# An antibody Fv against a streptococcal cyclophilin-like protein

The starting design was an antibody Fv set against one face of a cyclophilin-like domain-containing protein from Streptococcus.

Target: MFLISIHEERFELQLLDSPAAREFEALLPLTIEMKHVNSNEVYATLGTRFTSEDKKAGQIYAGDLKLWNGEGLVLFYHDFPSQYAYTDLGTVVNVKGLAQALSHSSRVTFMKV

Starting design: VH: EVQLQQSGAELARPGASVKLSCKASGYTFTDHNMQWVKQRPGQGLEWIGAIYPDDGDTRYIQNFKGKATLTADKSSSTAYMQLSSLASEDSAVYYCARVGGPFTLGALYYWGQGTSVTVSS VL: DIVMTQSPASLSMAIGEKVTIRCITSTDVTYGVNWYQQKPGEPPKLLISEFGRRAPGVPSRFSSSGYGTDFVFTIENMLSEDVADYYCLQAYSRLRTFGGGTKLEIK

Folding the sequences together gives this model.
């Protein structure tokens, strides 16, 4: 099982069974200072390139965890249409409180339990 | 080493106020909520509330709204709890506490030594 | 506020016996229950965090299980040093709440 901890709140993360998601799993536990972008997502560069399979998103959902340009980690906290392509990593199971937690702190810890 | 050092015992009269302190060391004070817990003599633990020192966000259990006021001073790495309109039921030991981070998830791993408050006429 | 119903309120056990303490929550808290030990004159000490994870240095005779609303804390082979008060805490909500406590004594 995977968790995201933000502002001492915990959110369950489901990772895909894909090369990119397995490479991401190998980095856990991972604490990252992320930056808010467009009031929709938090972003951080991971400092390494991942095996990526970029697909046009079409529709972003709050809780989506994606990889941008093979190296950028993106966690979305709002729903919106998007023209951009990403590699899917996973999704947050229950997004209740996610945006609120990120409004207090963008220091995000990813962990396997 | 994370340490939470609490202020000394308080003796107060009914209706007065006291301000308790919890000085943090061994970590970046603004990275973690400081939580507060009450224990009356011979009684169980009661969670009071928490403050996030970085932005001052506070939250309180219903029974302590209006009774406890949490503040934090970033420059001294010190959290405070003010108790107002003191009554006999406020006589207790008060703890500050912090979560342990990734290895203990949401659990309160670090505790101060406690501050005794005695309210007497 | 989430109500935590902890039972029993007190328990007398012989050394070597199995201790069982329960917490029932008023709403679903998923995995969010923690367990603490407190000896006289000391602050509480974390024994078991969420998901039944033992805190650093806690012996394997301490364990916990449960999900949702029903949680069980167990001490296998009670020792004299285990005489203490025990508390559950839900940390699922931003507003944490403790159980009422269990006083554990030697029979």
């Amino acid at each position: 099982m995977f968790l995201i901890s933000i502002h001492e709140e915990r959110f369950e993360l489901q990772l895909l069974d894909s090369p990119a998601a397995r490479e991401f799993e190998a980095l856990l536990p991972l604490t990252i200072e992320m930056k808010h972008v467009n009031s929709n997502e938090v972003y951080a560069t991971l400092g390494t390139r991942f095996t990526s399979e970029d697909k046009k998103a079409g529709q972003i959902y709050a809780g989506d965890l994606k990889l941008w340009n093979g190296e950028g980690l993106v966690l979305f906290y709002h729903d919106f249409p998007s023209q951009y392509a990403y590699t899917d990593l996973g999704t947050v199971v229950n997004v209740k409180g996610l945006a609120q937690a990120l409004s207090h702190s963008s220091r995000v810890t990813f962990m396997k339990v | 080493e994370v340490q939470l050092q609490q202020s000394g015992a308080e003796l107060a009269r009914p209706g007065a106020s006291v301000k308790l302190s919890c000085k943090a060391s061994g970590y970046t004070f603004t990275d973690h909520n400081m939580q507060w817990v009450k224990q009356r003599p011979g009684q169980g633990l009661e969670w009071i509330g928490a403050i996030y020192p970085d932005d001052g966000d506070t939250r309180y259990i219903q029974n302590f709204k209006g009774k406890a006021t949490l503040t934090a001073d970033k420059s001294s790495s010190t959290a405070y709890m003010q108790l107002s309109s003191l009554a006999s039921e406020d006589s207790a030991v008060y703890y500050c506490a912090r979560v342990g981070g990734p290895f203990t998830l949401g659990a309160l791993y670090y505790w101060g030594q406690g501050t005794s408050v005695t309210v007497s006429s | 506020d989430i109500v935590m119903t902890q039972s029993p309120a007190s328990l007398s056990m012989a050394i070597g016996e199995k201790v069982t303490i329960r917490c029932i929550t008023s709403t679903d808290v998923t995995y969010g229950v923690n367990w603490y030990q407190q000896k006289p004159g000391e602050p509480p000490k974390l024994l078991i965090s969420e998901f039944g994870r033992r805190a650093p240095g806690v012996p394997s005779r301490f364990s916990s299980s449960g999900y949702g609303t029903d949680f069980v804390f167990t001490i296998e082979n009670m020792l004299s040093e285990d005489v203490a008060d025990y508390y559950c805490l839900q940390a699922y909500s931003r507003l944490r709440t403790f159980g009422g406590g269990t006083k554990l004594e030697i029979k």

All structures and binding effects described here were computed, not measured. H: and L: mark heavy- and light-chain residues, numbered sequentially along each chain; unprefixed residues are the target's.

The heavy chain covered the target's H7–E8 loop, helical H104, and strand residues R107 and M111. The light chain met M1, L3, E9, R10 and V113, all in strands. Each step altered the parent, the best design up to then.

## Step 1: H:D31L, L:Y31F, L:R94L

H:D31 in CDR-H1 formed a salt bridge with R107, L:R94 in CDR-L3 formed one with E9, and L:Y31 in CDR-L1 lay against M1. The variant came out far behind in the prediction and could not be placed reliably. Leucine can sustain neither salt bridge, a plausible cause.

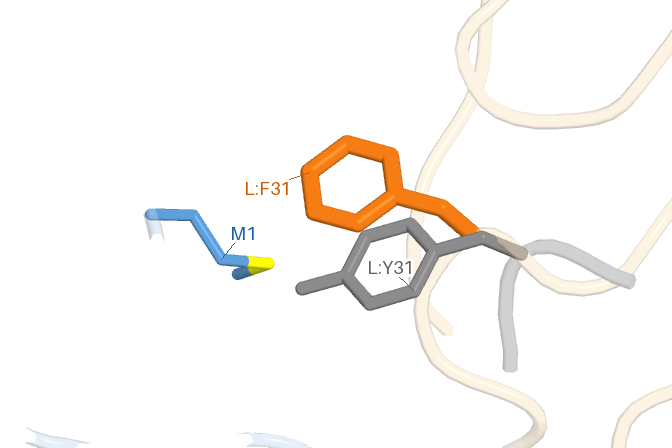
L:Y31F near M1, with the old side chain gray, the new one orange and target residues blue. Dashes in these pictures mark polar contacts in a single prediction; only those that persist from model to model count as bonds in the text.

## Step 2: H:R59L, L:F51I, L:Y92N

L:F51 in CDR-L2 covered M1, L3 and V113. L:Y92 grazed R10, and H:R59 had no lasting partner. Predicted binding was sharply reduced, and the pose was uncertain. Isoleucine may have been too small for that hydrophobic patch, though the other swaps could share the blame.

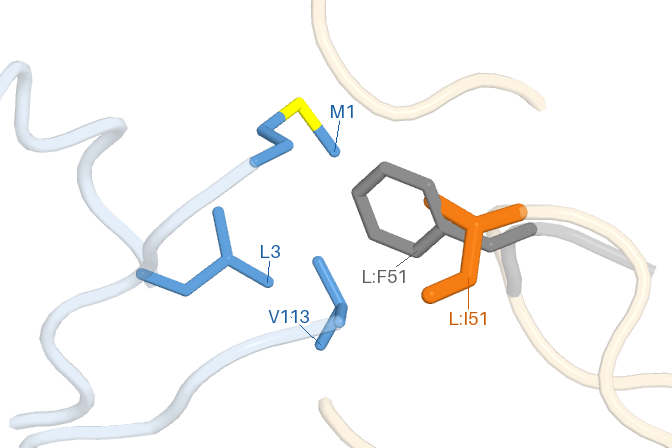
L:F51I beside M1, L3 and V113.

## Step 3: H:D31T, H:V99Y, L:Y92L

H:D31 paired with R107, H:V99 in CDR-H3 rested on E8, and L:Y92 skimmed R10. Predicted binding was essentially unchanged, so the parent stayed. H:T31 made a backbone hydrogen bond with H7, H:Y99 reached H7 and E8, and L:L92 remained peripheral. These gains perhaps offset losing the R107 salt bridge and H:H32's hydrogen bond to E8.

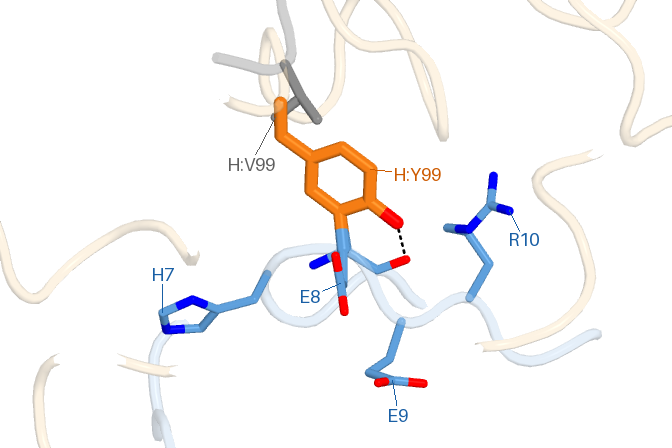
H:V99Y with H7, E8, E9 and R10.

## Step 4: L:T30I, L:Y31F

In CDR-L1, L:T30 had no persistent contact and L:Y31 touched M1. The modelled interface improved, and this became the parent. L:I30 met E12, while L:F31 settled against L3 and R10. H:N33 traded an E8 hydrogen bond for one to H7, H:D57 bonded to H104, and H:R59 formed a salt bridge with E9. The less polar pair probably suited L3 and the aliphatic stems of R10 and E12.

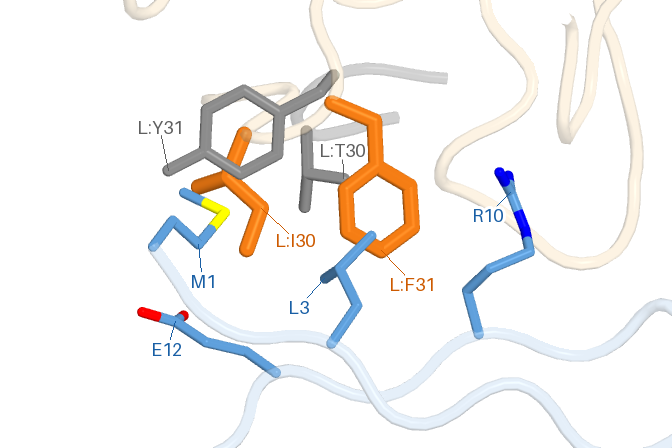
L:Y31F and L:T30I with M1, L3, R10 and E12.

## Step 5: H:N33F, H:F103Y

H:N33 in CDR-H1 hydrogen-bonded to H7 and made a backbone hydrogen bond with E8; H:F103 in CDR-H3 had no regular partner. The variant was predicted to bind far more weakly, with no dependable pose. A bulky ring replacing a small polar group may have fitted poorly in these surroundings.

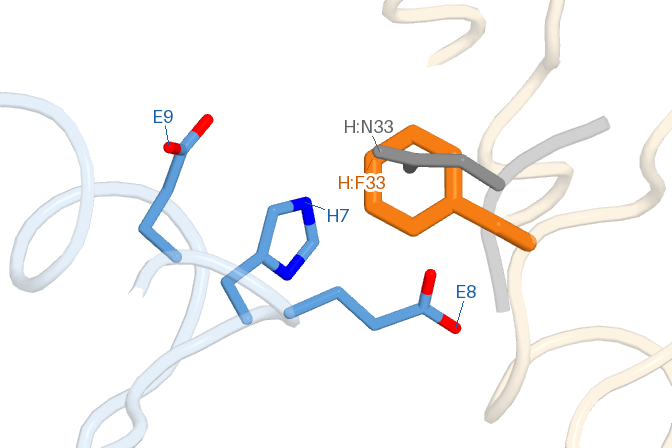
H:N33F beside H7, E8 and E9.

## Step 6: H:N33F, L:Y92E

H:N33 held H7 and E8, while L:Y92 brushed R10 and the target's N94. This pair was expected to reduce affinity greatly, and no trustworthy pose emerged. Suspicion fell on the swap shared with step 5, although it was never tested alone.

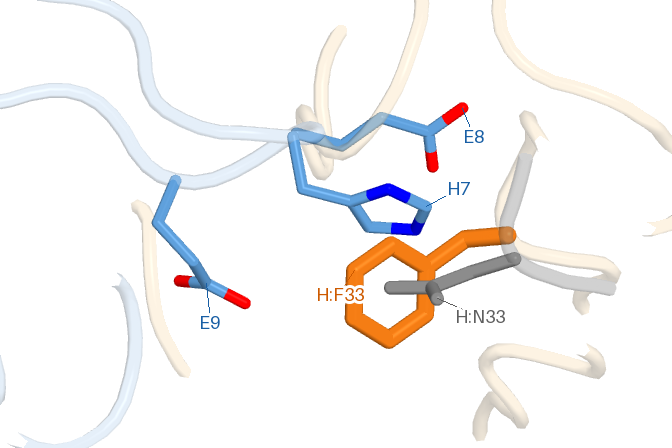
H:N33F laid onto the parent's pose, with H7, E8 and E9.

## Step 7: H:Y52F, L:I30A, L:F31S

H:Y52 in CDR-H2 lay against H7 and H104, L:I30 against E12, and L:F31 against L3 and R10. The modelled interface deteriorated severely, leaving the placement in doubt. Alanine and serine probably stripped too much nonpolar surface from CDR-L1; the lost tyrosine hydroxyl may also have mattered.

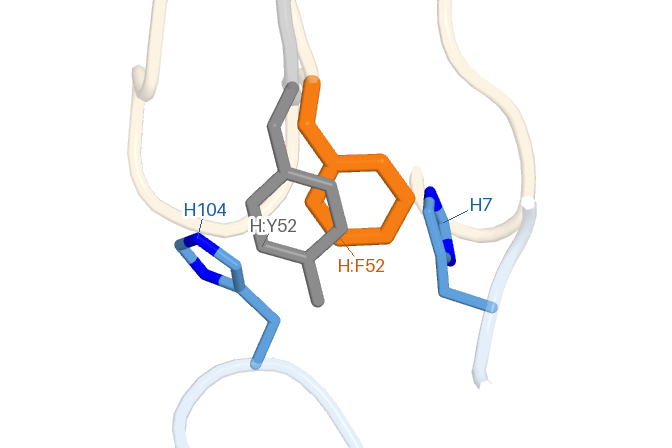
H:Y52F laid onto the parent's pose, with H7 and H104.

## Step 8: H:D31T, H:N33H, L:R94K

H:D31 now only skirted H7 and E8, H:N33 bonded to both, and L:R94 paired with E9. In the prediction the variant fell far behind, without a credible pose. Lysine kept the charge but perhaps missed arginine's reach and forked hydrogen bonding, or histidine may have disturbed the loop contacts.

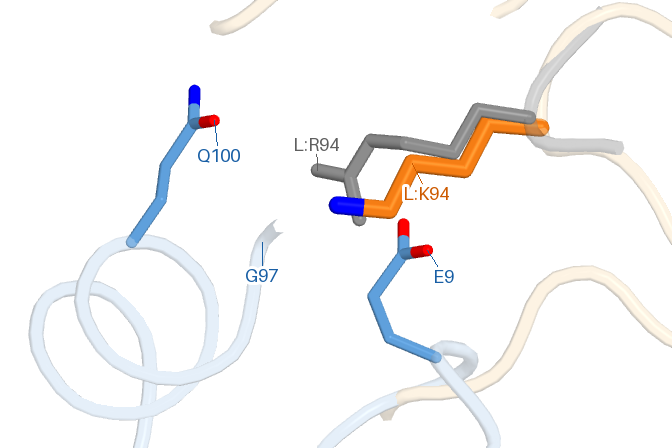
L:R94K laid onto the parent's pose, with E9, G97 and Q100.

## Step 9: H:Y52L, H:D55E, L:F51G

H:Y52 contacted H7 and H104, H:D55 hydrogen-bonded to H104, and L:F51 covered M1, L3 and V113. Predicted binding dropped steeply, and the arrangement was unresolved. Removing aromatic rings from both chains likely left gaps, and the longer glutamate may have misplaced its carboxylate.

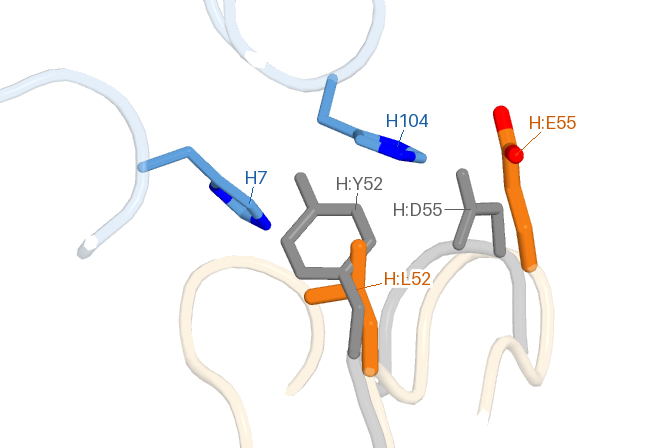
H:Y52L and H:D55E near H7 and H104.

## Step 10: H:H32N, H:G106D, L:R94Y

H:H32 pressed against and hydrogen-bonded to E8, H:G106 lightly met R10, and L:R94 bridged to E9. Much weaker binding was predicted, with no reliable placement. Removing a positive charge and adding a negative one probably suited the acidic E8–E9 stretch poorly.

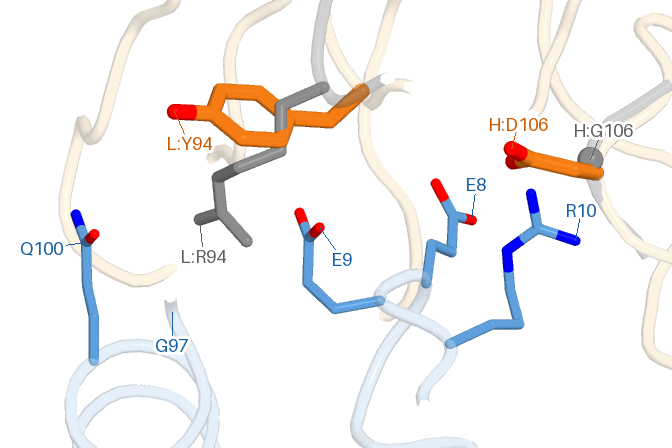
L:R94Y and H:G106D laid onto the parent's pose, with E8, E9, R10, G97 and Q100.

## Step 11: H:L105D, L:Y92E, L:R94H

H:L105 in CDR-H3 rested on M111, L:Y92 grazed R10 and N94, and L:R94 paired with E9. The modelled interface deteriorated. Both new acids only brushed R10, and L:H94 lay against K96 instead. H:F103 gained T109 and L:F31 gained M1, but L:I30 left E12. E9 lost its salt bridges to both L:R94 and H:R59, the likeliest cost.

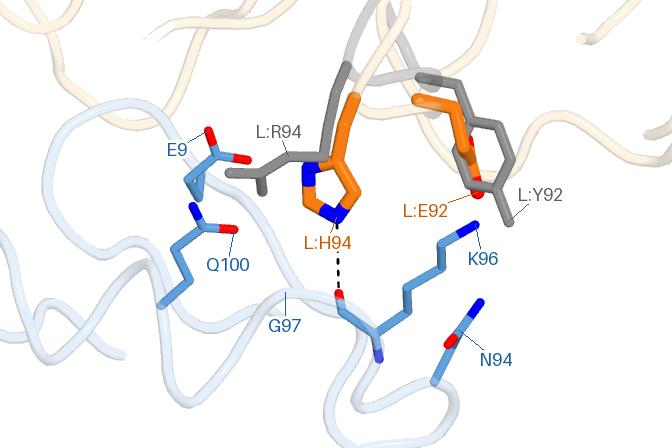
L:R94H and L:Y92E with E9, N94, K96, G97 and Q100.

## Step 12: H:Q35A, L:F31Y, L:F51L

H:Q35 just reached E8, L:F31 lay on L3 and R10, and L:F51 spanned M1, L3 and V113. The variant came out far behind in the prediction, its pose uncertain. A restored hydroxyl and a lost ring may together have spoiled the packing around L3.

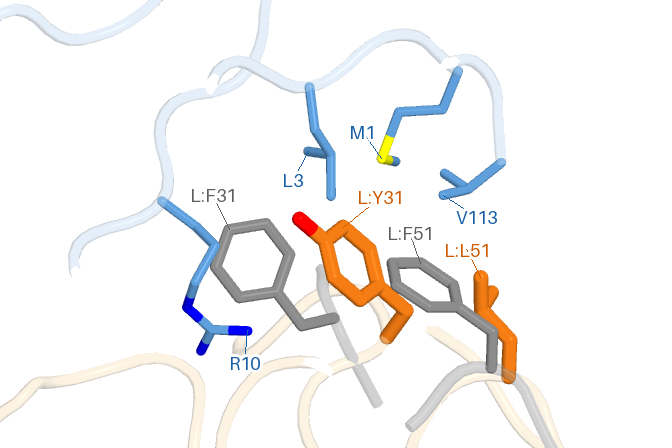
L:F51L and L:F31Y laid onto the parent's pose, with M1, L3, R10 and V113.

## Step 13: H:D31W, L:I30V, L:F31L

H:D31 skimmed H7 and E8, L:I30 met E12, and L:F31 covered L3 and R10. Predicted binding was reduced. H:W31 lay against R107, but L:V30 scarcely reached E12 and L:L31 kept only R10. H:N33 switched a hydrogen bond from H7 to E8, and H:P102 replaced H:L105 on M111. Thinner CDR-L1 packing may have outweighed the tryptophan's contact.

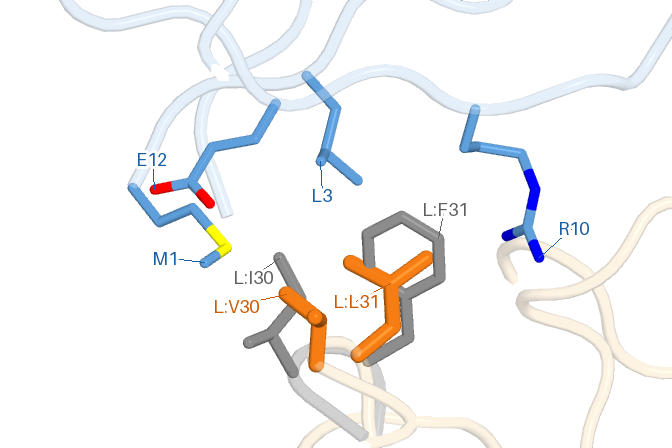
L:F31L and L:I30V with M1, L3, R10 and E12.

## Step 14: H:N33F, H:V99I, H:F103Y

H:N33 bonded to H7 and E8, H:V99 rested on E8, and H:F103 had no stable contact. The variant was predicted to bind more tightly and became the parent.

H:F33 lay across H7 and E8, keeping the backbone bond to E8. H:I99 stayed on E8, and H:Y103 remained unengaged. H:D31 regained its R107 salt bridge, H:D57 moved its hydrogen bond from H104 to H7, and H:R59 bonded to the H7 backbone. H:Y52's contact with H104 and L:I30's with E12 lapsed.

Only H:V99I separated this variant from step 5, so it made the difference in this background. Its extra carbon may have helped seat the phenylalanine, though the contacts alone did not explain so large a reversal.

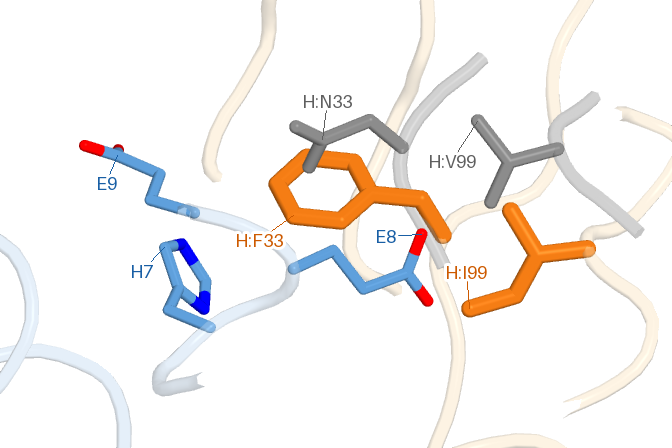
H:N33F and H:V99I beside H7, E8 and E9.

## Step 15: H:D31Y, H:P102D, H:L105T

H:D31 paired with R107; in CDR-H3, H:P102 grazed M111 and H:L105 covered M111 and V113. Predicted binding was improved, and all three swaps were kept.

H:Y31 lay along R107 and made a backbone hydrogen bond with it. H:D102 only brushed T109 and M111, and H:T105 brushed R10. Their neighbours engaged instead: H:Y103 met E8, while H:T104 covered M111 and made a backbone bond with R10. L:F51 lost M1. Aromatic packing against arginine and a resettled CDR-H3 could each have helped.

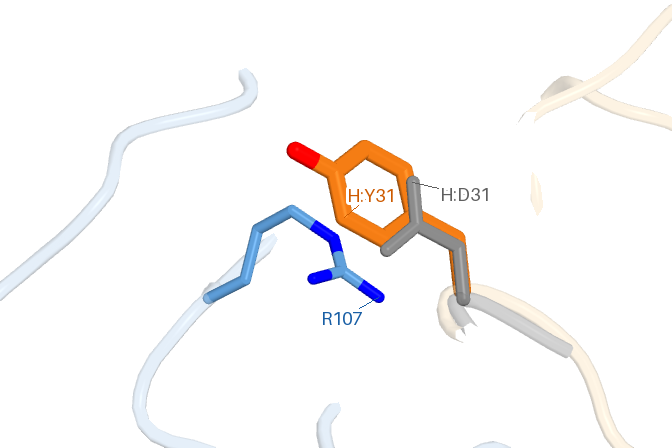
H:D31Y beside R107.

## The resulting design

The step 15 design was the best overall, far ahead of the start in the prediction and with a confidently modelled interface. It carried H:D31Y, H:N33F, H:V99I, H:P102D, H:F103Y, H:L105T, L:T30I and L:Y31F.

Final design: VH: EVQLQQSGAELARPGASVKLSCKASGYTFTYHFMQWVKQRPGQGLEWIGAIYPDDGDTRYIQNFKGKATLTADKSSSTAYMQLSSLASEDSAVYYCARIGGDYTTGALYYWGQGTSVTVSS VL: DIVMTQSPASLSMAIGEKVTIRCITSTDVIFGVNWYQQKPGEPPKLLISEFGRRAPGVPSRFSSSGYGTDFVFTIENMLSEDVADYYCLQAYSRLRTFGGGTKLEIK

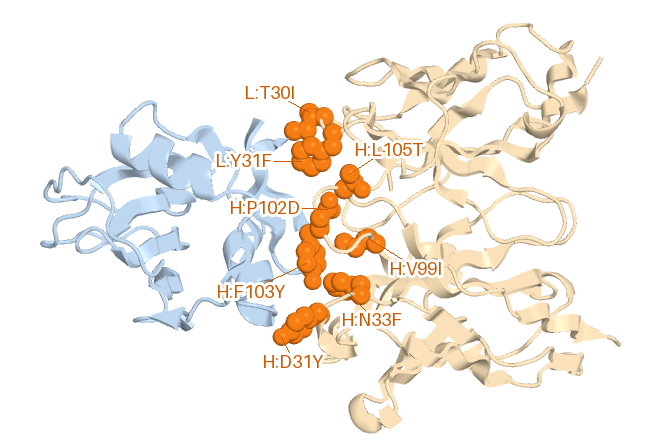
The final complex, with the target pale blue, the binder pale orange and changed side chains as orange spheres.

## What the predictions favored

The predictions favored enclosing H7 and E8 with nonpolar bulk, from H:F33 together with H:I99 and from H:Y52 and H:Y103, while H:H32, H:D57 and H:R59 supplied hydrogen bonds. H:D55 held H104, and R107 accepted a tyrosine at H:31 in place of an acid.

Along the strands they favored complementary charges, with H:R59 and L:R94 at E9 and L:E50 at R10, plus backbone bonds from H:T104 and L:A91 to R10. The hydrophobic patch suited phenylalanines: L:F31 on L3, and L:F51 on L3 and V113.

The changes to avoid were replacing L:R94, L:F51 or H:Y52, shrinking L:I30 and L:F31, and introducing H:F33 without H:I99. All such variants came out behind in the prediction, but each held several swaps, so these cautions remained inferences.